The target was a bacterial YdhG-like domain-containing protein.

Target sequence: MPGWKRQIGQRIDAIVTRVCPDVQKAVKWNTPLYGKEDGRFFAMYCYRNYVQLTFLRGTSLTPVPPVSSKMEGTRYVHIRENDVLDEALIADWIVQASRLPGVKL

Starting nanobody, numbered sequentially rather than by an antibody scheme: EVQLVESGGGLVQPGGSLRLSCAASGFPFFLYIMSWVRQAPGKGLEWIGRIDFFGKTNYNPSLQSLVTISRDNSKNTLYLQMNSLRAEDTATYYCAREQLTPQDRAEYWGQGTTVTVSS

The two are predicted to dock like this:
């Protein structure tokens, strides 16, 4: 993972760990997955030009994350190199997502 | 980067069955909707069906009695099972990764595998 994407990934991982101390982490095919006993609720992936945050039940979050998906229920956030990261909003999304039913992945 | 490699094509007699495979790499396969598309010689593209993250499938109604799509996320492999094959099913079969968001790259396709249904 290139430098700026790695830094974003580390910051997001730290947020998840802070707000969900019992989170179950895995890496599947270079994709960090975050879950609880009943399944996954959040993932990250590095694309060439952005880091993608995946909220598997994103349409149930408030506010709804901005990037739509053909996969029903799923929403994304795309973080680019020069974006200012709204860590409070991301933390709030992660808390909300962790309380929704998990997704078996 | 992204690779989709179809295999399992070949010559099969009418009424026969065939399972095609698509090996995926270079992306988080388990987080993508995958599809199968075919093209008969001299014809346009025909959508066969898709399978989502959880294995839920949607099929072209004209083909749904003949085909079954499945995936094995542990092997990054997509499958197409075809039964009761007819001469009209002769085609090149492609697996495709569907575009999920406006910021995704365009839909990616493999090189295809050729199925010939002939006596």
């Amino acid at each position: 993972m290139p430098g700026w994407k790695r830094q974003i990934g580390q910051r997001i991982d730290a947020i998840v760990t802070r707000v969900c101390p019992d989170v179950q982490k895995a890496v599947k095919w270079n994709t960090p997955l975050y879950g609880k006993e009943d399944g996954r609720f959040f993932a990250m992936y590095c694309y060439r030009n952005y880091v993608q945050l995946t909220f598997l039940r994103g349409t149930s979050l408030t506010p709804v994350p901005p990037v739509s998906s053909k996969m029903e229920g799923t929403r994304y956030v795309h973080i680019r190199e020069n974006d200012v990261l709204d860590e409070a909003l991301i933390a709030d999304w992660i808390v909300q997502a962790s309380r929704l039913p998990g997704v078996k992945l | 980067e992204v690779q989709l490699v179809e295999s399992g094509g070949g010559l099969v007699q009418p009424g026969g069955s065939l399972r095609l495979s698509c090996a995926a790499s270079g992306f988080p396969f388990f987080l993508y909707i995958m599809s199968w598309v075919r093209q008969a010689p001299g014809k346009g593209l025909e959508w066969i069906g898709r399978i989502d993250f959880f294995g839920k499938t949607n099929y072209n109604p004209s083909l749904q009695s003949l085909v079954t799509i499945s995936r094995d996320n542990s092997k990054n492999t997509l499958y197409l099972q075809m039964n009761s094959l007819r001469a009209e099913d002769t085609a090149t079969y492609y697996c495709a990764r569907e575009q999920l968001t406006p910021q995704d790259r365009a839909e990616y396709w493999g090189q295809g595998t050729t199925v010939t249904v002939s006596s």

Every structure and binding outcome here came from a prediction, and none was measured.

## Candidate 1: G26I/F53H

G26I/F53H was expected to reduce affinity sharply relative to the starting nanobody, the first reference. In CDR1, G26 had only grazed target Y45, while F53 in CDR2 had rested against target L56 and M71. A more polar histidine may have suited those hydrophobic partners poorly, but the complex could not be modelled reliably, and either mutation could have been responsible.

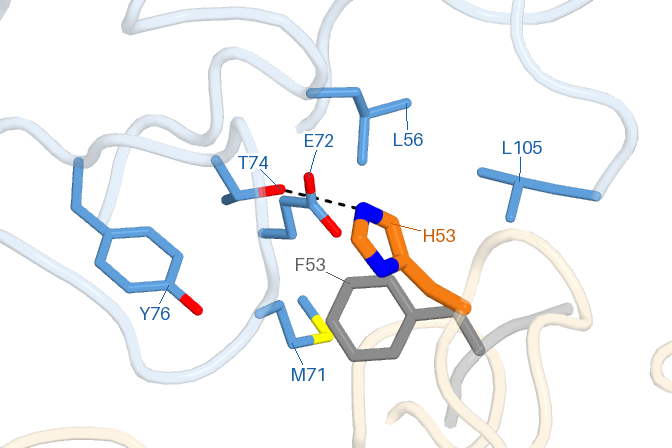
F53H near target L56 and M71, with the old side chain gray, the new one orange and target residues blue. Only one of the repeated predictions is pictured each time, with dashes for its possible hydrogen bonds; the text counts only contacts that most of the models share.

## Candidate 2: I33E

A large reduction in affinity was expected from I33E. The CDR1 isoleucine had lain against target K70 and M71, and no dependable binding mode emerged with glutamate. An acid beside a lysine can look attractive, but this position probably depended on nonpolar contact with the methionine and the lysine's hydrocarbon stem.

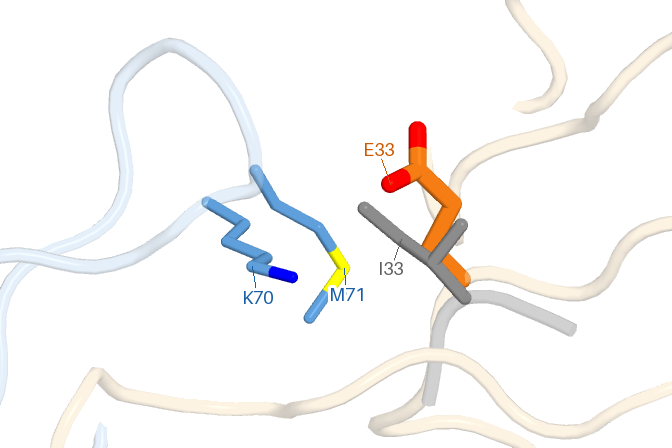
I33E beside target K70 and M71.

## Candidate 3: L31F

L31F was expected to reduce affinity. The leucine, in CDR1, had touched L105, the target's last residue. Phenylalanine kept the position hydrophobic, so its larger, rigid ring may have been the difficulty, although the model was too uncertain to show where it sat.

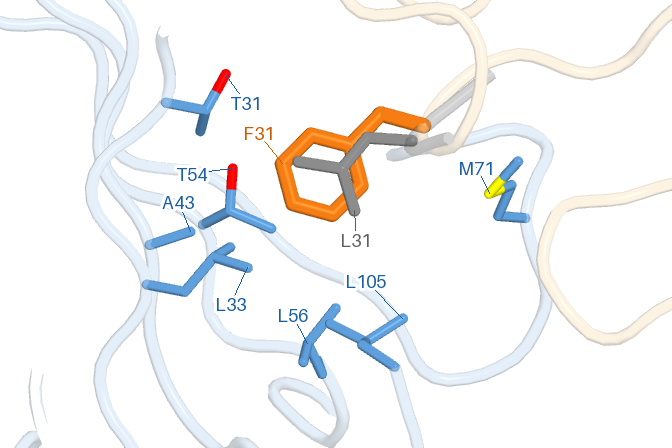
L31F with target T31, L33, A43, L56 and L105.

## Candidate 4: L31F/I33Y

Together, L31F/I33Y were expected to reduce affinity greatly. Two aromatic rings replaced the aliphatic CDR1 side chains that had met target L105, K70 and M71, and the nanobody could not be placed with confidence. The setback exceeded that of L31F alone, suggesting that the bulky tyrosine added a penalty.

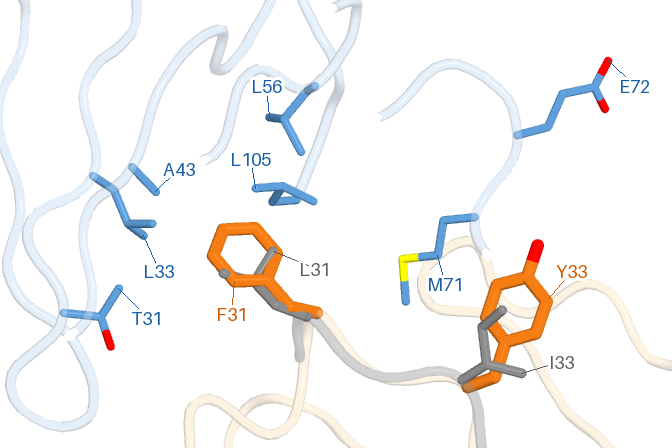
L31F/I33Y among target L33, L56, M71 and L105.

## Candidate 5: L31F/D104L

For L31F/D104L, the prediction was a steep reduction in affinity. Binder L31 had contacted target L105, whereas D104 in CDR3 had merely brushed target Y50. Replacing the aspartate with a hydrophobic residue apparently added to the cost of L31F. Its faint contact did not explain why, and there was no trustworthy new structure to consult.

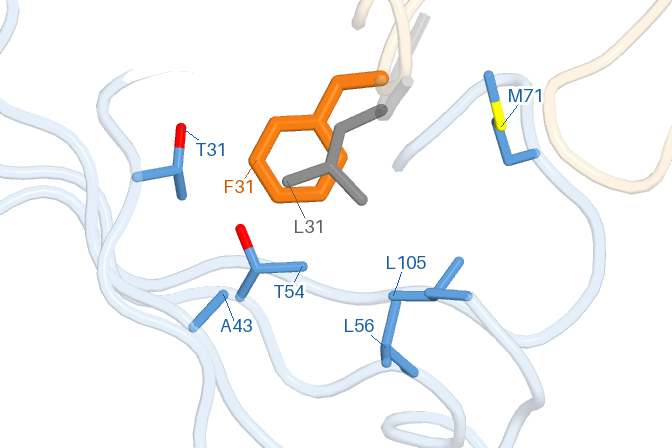
The L31F mutation of this pair, with target T31, A43, L56 and L105.

## Candidate 6: F54Y

F54Y was expected to enhance affinity, and this candidate became the reference. The CDR2 ring kept its contacts with target M71 and V103 and now reached target L105 as well. Tyrosine preserves the aromatic surface while adding a hydroxyl, and the gain plausibly came from covering more of the target's C-terminal tail.

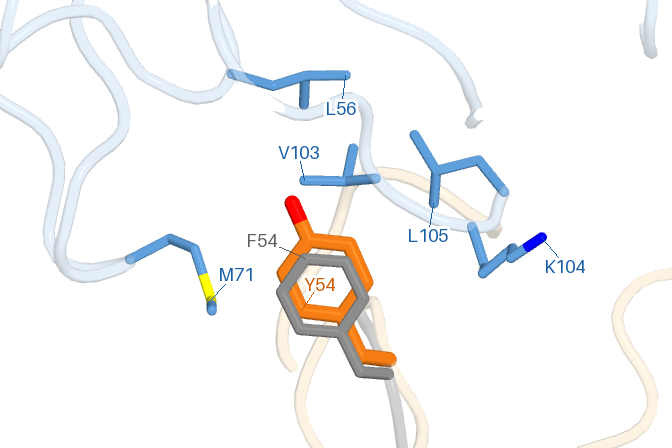
F54Y alongside target M71, V103 and L105.

## Candidate 7: E98W

Added to the F54Y reference, E98W was expected to reduce affinity severely. E98 in CDR3 had formed a salt bridge with target K70, which a neutral tryptophan cannot supply. No convincing complex was obtained, and the lost charge pairing, the added bulk or both were likely causes.

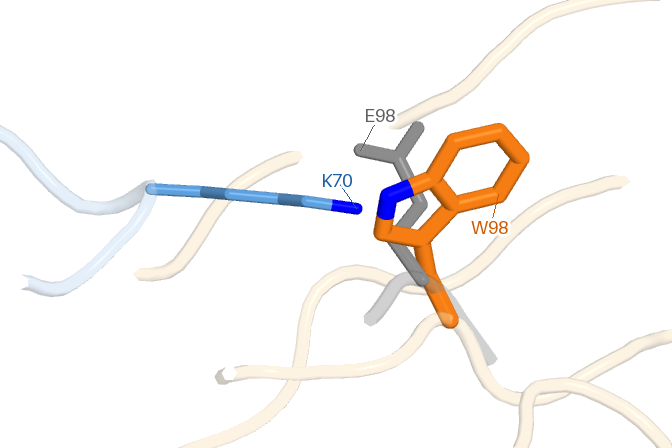
E98W next to target K70.

## Candidate 8: I33Q/F53Y

I33Q/F53Y brought a major reduction in predicted affinity. Both original binder residues had leaned on target M71, with I33 also meeting target K70 and F53 meeting target L56. Each mutation added polarity to this largely nonpolar cluster, a possible mismatch. Their effects could not be separated, and the new contacts remained uncertain.

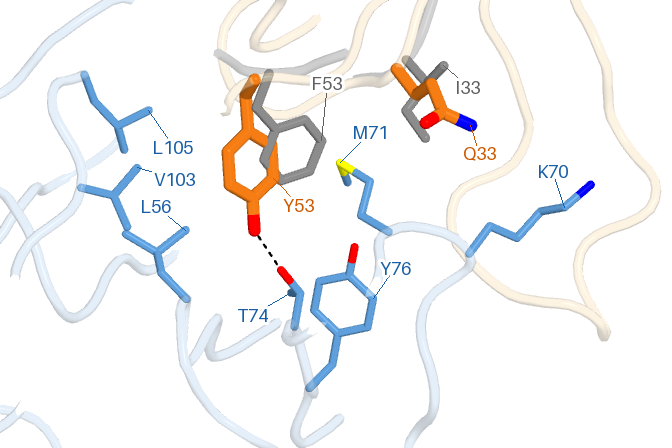
I33Q/F53Y around target L56, K70 and M71.

## Candidate 9: L100E

With L100E, affinity was expected to be reduced. L100 in CDR3 had shared a main-chain hydrogen bond with target K70. Glutamate still bonded to that residue's backbone and added hydrogen bonds to target S69 and Y76.

Elsewhere, CDR1 picked up contacts with target W29, Y45 and Y47, but binder F30 lost target K28 and L33, and binder I33 lost target K70. The new interactions apparently did not repay the disturbed packing or the cost of drawing a charge out of water.

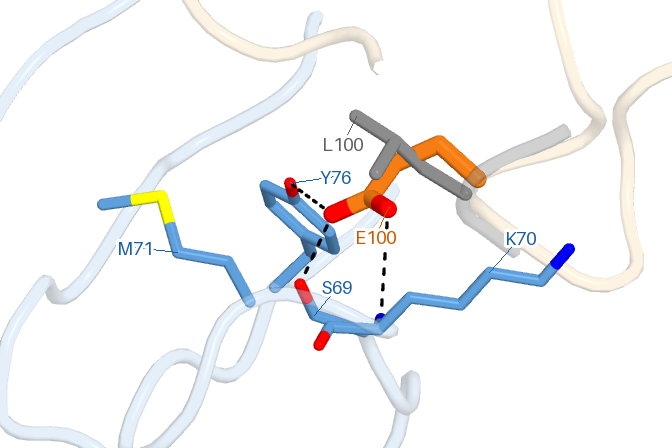
L100E with target S69, K70 and Y76.

## Candidate 10: L100H

L100H was expected to reduce affinity by a wide margin. Histidine could in principle have kept leucine's backbone bond to target K70, yet no reliable arrangement was found. The side chain evidently mattered too, perhaps because a polar ring changed how CDR3 settled against the target loop.

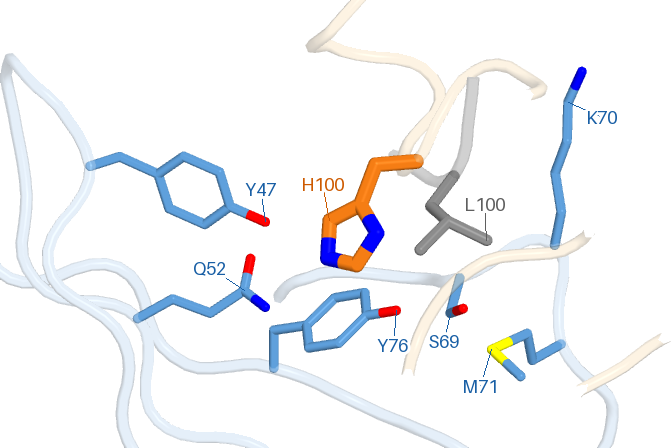
L100H near target S69, K70, M71 and Y76.

## Candidate 11: I33L

Predicted affinity was greatly reduced by I33L. Leucine matches isoleucine in size and hydrophobicity but branches one carbon farther out, and with it the binding mode became uncertain. Alongside the other mutations at this position, that suggested the fit against target K70 and M71 depended on isoleucine's particular shape.

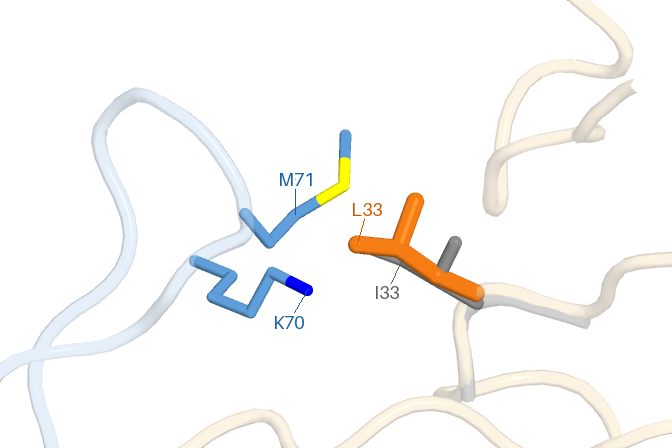
I33L beside target K70 and M71.

## Candidate 12: F30Y/L100D

The F30Y/L100D pair was expected to reduce affinity. In CDR1, F30 had covered target K28, T31 and L33, whereas tyrosine lay against target W29 and L105. The aspartate in CDR3 hydrogen-bonded to target S69, Y76 and the K70 backbone.

CDR1 gained backbone bonds to target Y45, but binder I33 lost target K70 and M71, and binder D52 also parted from that methionine. As with L100E, extra hydrogen bonds seemed a poor trade for packing, though neither mutation could be blamed alone.

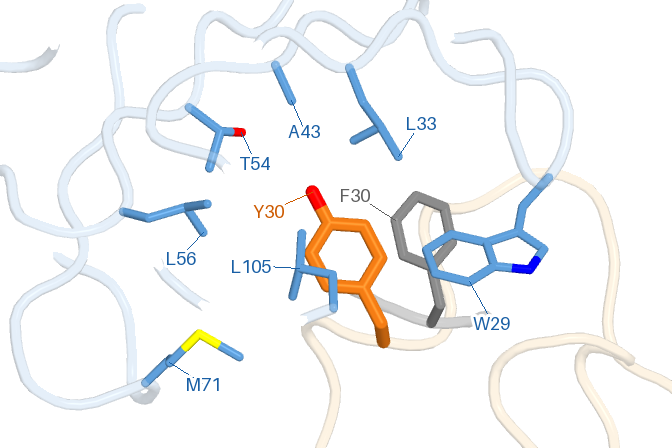
The F30Y mutation of this pair, with target W29, L33 and L105.

## Candidate 13: R105E

R105E was expected to enhance affinity and joined F54Y in the reference. Neither arginine nor glutamate at this CDR3 position made a lasting contact with the target, and the only addition was between binder F30 and target W29. Reversing the charge may have improved longer-range electrostatics or the loop's conformation, but the contacts did not settle the cause.

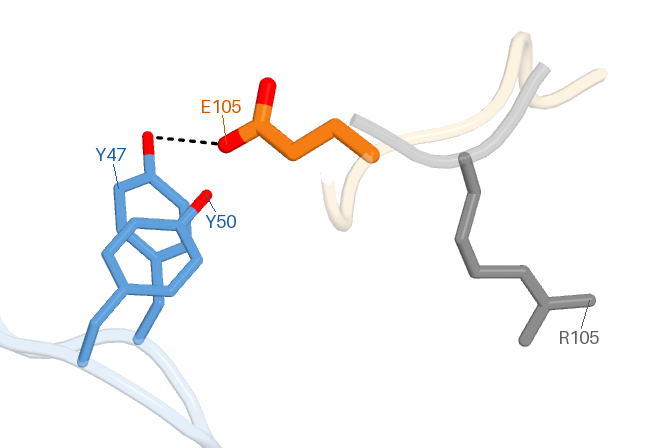
R105E shown with target Y47 and Y50.

## Candidate 14: F53T

A sharp reduction in affinity was predicted for F53T. Threonine is too small to replace the surface that phenylalanine had presented to target L56 and M71, and the model gave no secure placement. Histidine and tyrosine had also appeared here in poorly ranked pairs, consistent with a need for a large, fully nonpolar ring.

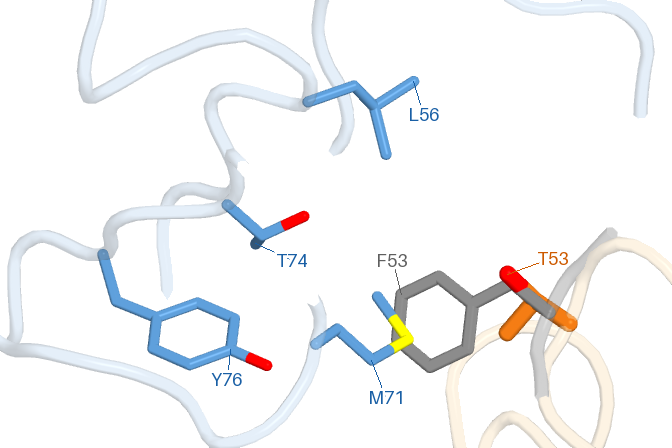
F53T with target L56, M71, T74 and Y76.

## Candidate 15: D104E/A106G

D104E/A106G was expected to enhance affinity, and both CDR3 mutations were carried forward. The longer acid skimmed target Y47 as well as Y50, position 106 had no persistent target contact before or after, and binder F30 lost its contact with target W29. These small shifts offered little explanation. Glutamate's reach or glycine's flexibility might have helped, but neither was tested alone.

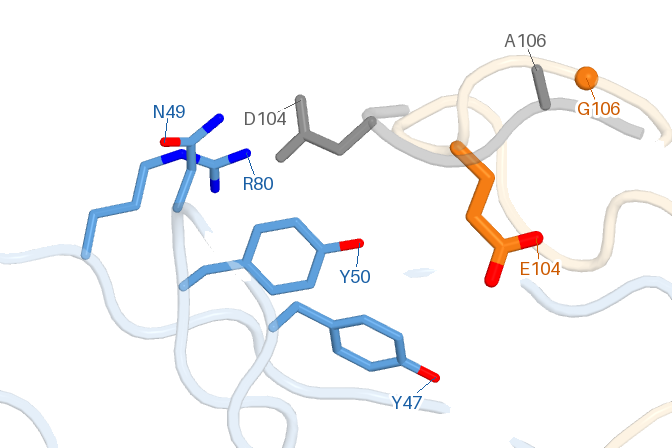
D104E/A106G with target Y47, N49, Y50 and R80.

## Candidate 16: T101D

Against the updated reference, T101D was expected to reduce affinity substantially. Aspartate retained this CDR3 position's contacts with target V67 and Y76 and added a hydrogen bond to target H78, while binder Q103 gained bonds to target H78 and R80. The contacts alone would have suggested an improvement. One possible explanation was the cost of stripping water from a carboxylate beside a valine and an aromatic ring.

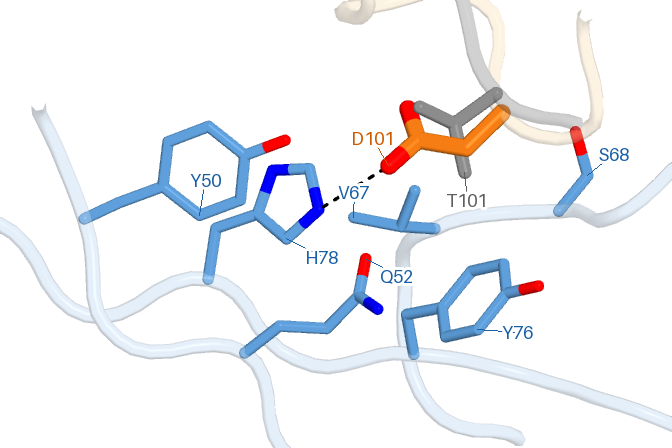
T101D among target V67, Y76 and H78.

## Candidate 17: L31F

Tried on the current reference, L31F was expected to reduce affinity strongly. Binder L31 now made only glancing contact with target T31, A43, L56 and L105, and phenylalanine again left the complex unresolved. Light contact with several neighbours apparently did not mean there was room for a ring.

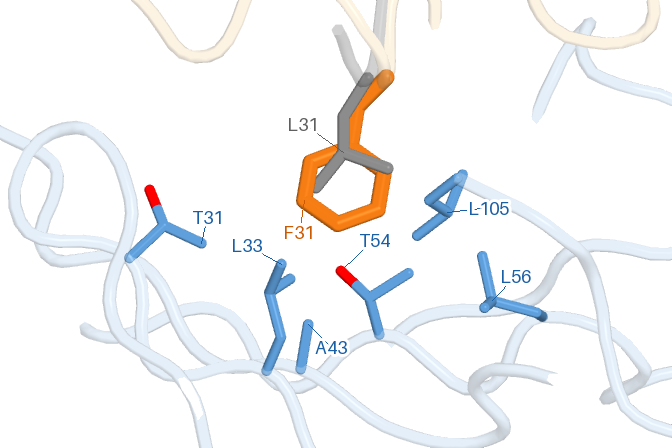
L31F with target T31, A43, L56 and L105.

## Candidate 18: Y32F/L100I

Y32F/L100I led to a large reduction in expected affinity. Removing the hydroxyl from Y32 in CDR1 turned a hydrogen bond with target Y47 into simple packing. Isoleucine kept the backbone bond to target K70 and also nestled against that residue, while binder F53 lost target L56. The missing hydrogen bond was a plausible cause, but the pair did not isolate it.

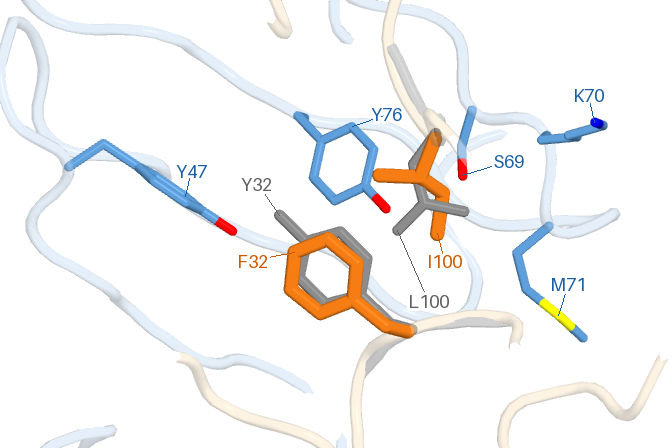
Y32F/L100I near target Y47, K70 and Y76.

## Candidate 19: T101R

T101R was expected to reduce affinity heavily. A long, positive side chain replaced the compact threonine that had sat against target V67 and Y76, and no credible binding geometry resulted. Since both charges fared badly here, the site probably preferred a small, neutral residue.

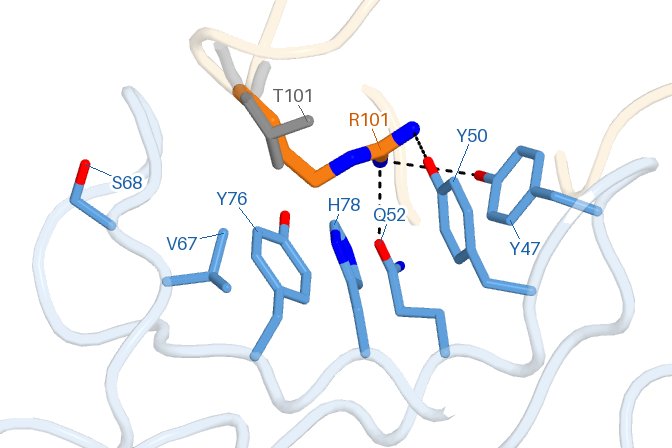
T101R with target Y50, V67, Y76 and H78.

## What the predictions favored

The best design was candidate 15, carrying F54Y/D104E/R105E/A106G. Its interface was modelled with confidence, and its mutations together were expected to enhance affinity greatly over the start.

Final sequence: EVQLVESGGGLVQPGGSLRLSCAASGFPFFLYIMSWVRQAPGKGLEWIGRIDFYGKTNYNPSLQSLVTISRDNSKNTLYLQMNSLRAEDTATYYCAREQLTPQEEGEYWGQGTTVTVSS

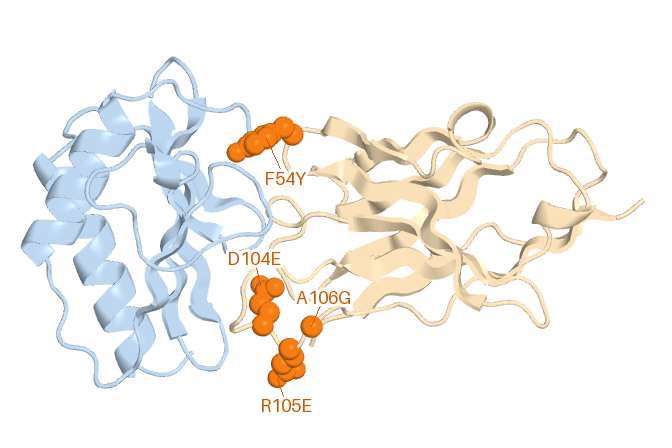
The whole final complex, with the target pale blue, the binder pale orange and side chains that differ from the start as orange spheres.

Above all, the predictions favored a close fit around the target loop bearing K70 and M71. On the binder, that meant isoleucine at 33, phenylalanine at 53 and tyrosine at 54, which extended the packing to target V103 and L105. Glutamate at 98 supplied the salt bridge to target K70, and leucine was the preferred residue at 100, where the backbone bonded to the same lysine.

Around that core, the favored binder kept F30 against target K28, T31 and L33, leucine at 31, and the Y32 hydrogen bond to target Y47. Compact, neutral T101 suited target V67 and Y76. Binder P28 met target Y45, and framework N73 and N76 bonded to target W29, though these positions were never varied. At the edge of CDR3, glutamates at 104 and 105 with glycine at 106 were favored despite little direct contact.

The predictions argued against extra bulk at binder position 31, reshaping 33, shrinking or adding polarity to 53, replacing the acid at 98 with a bulky ring, and placing charges at 100 or 101. Additional hydrogen bonds did not raise predicted affinity when they came with disturbed packing or a charge in nonpolar surroundings.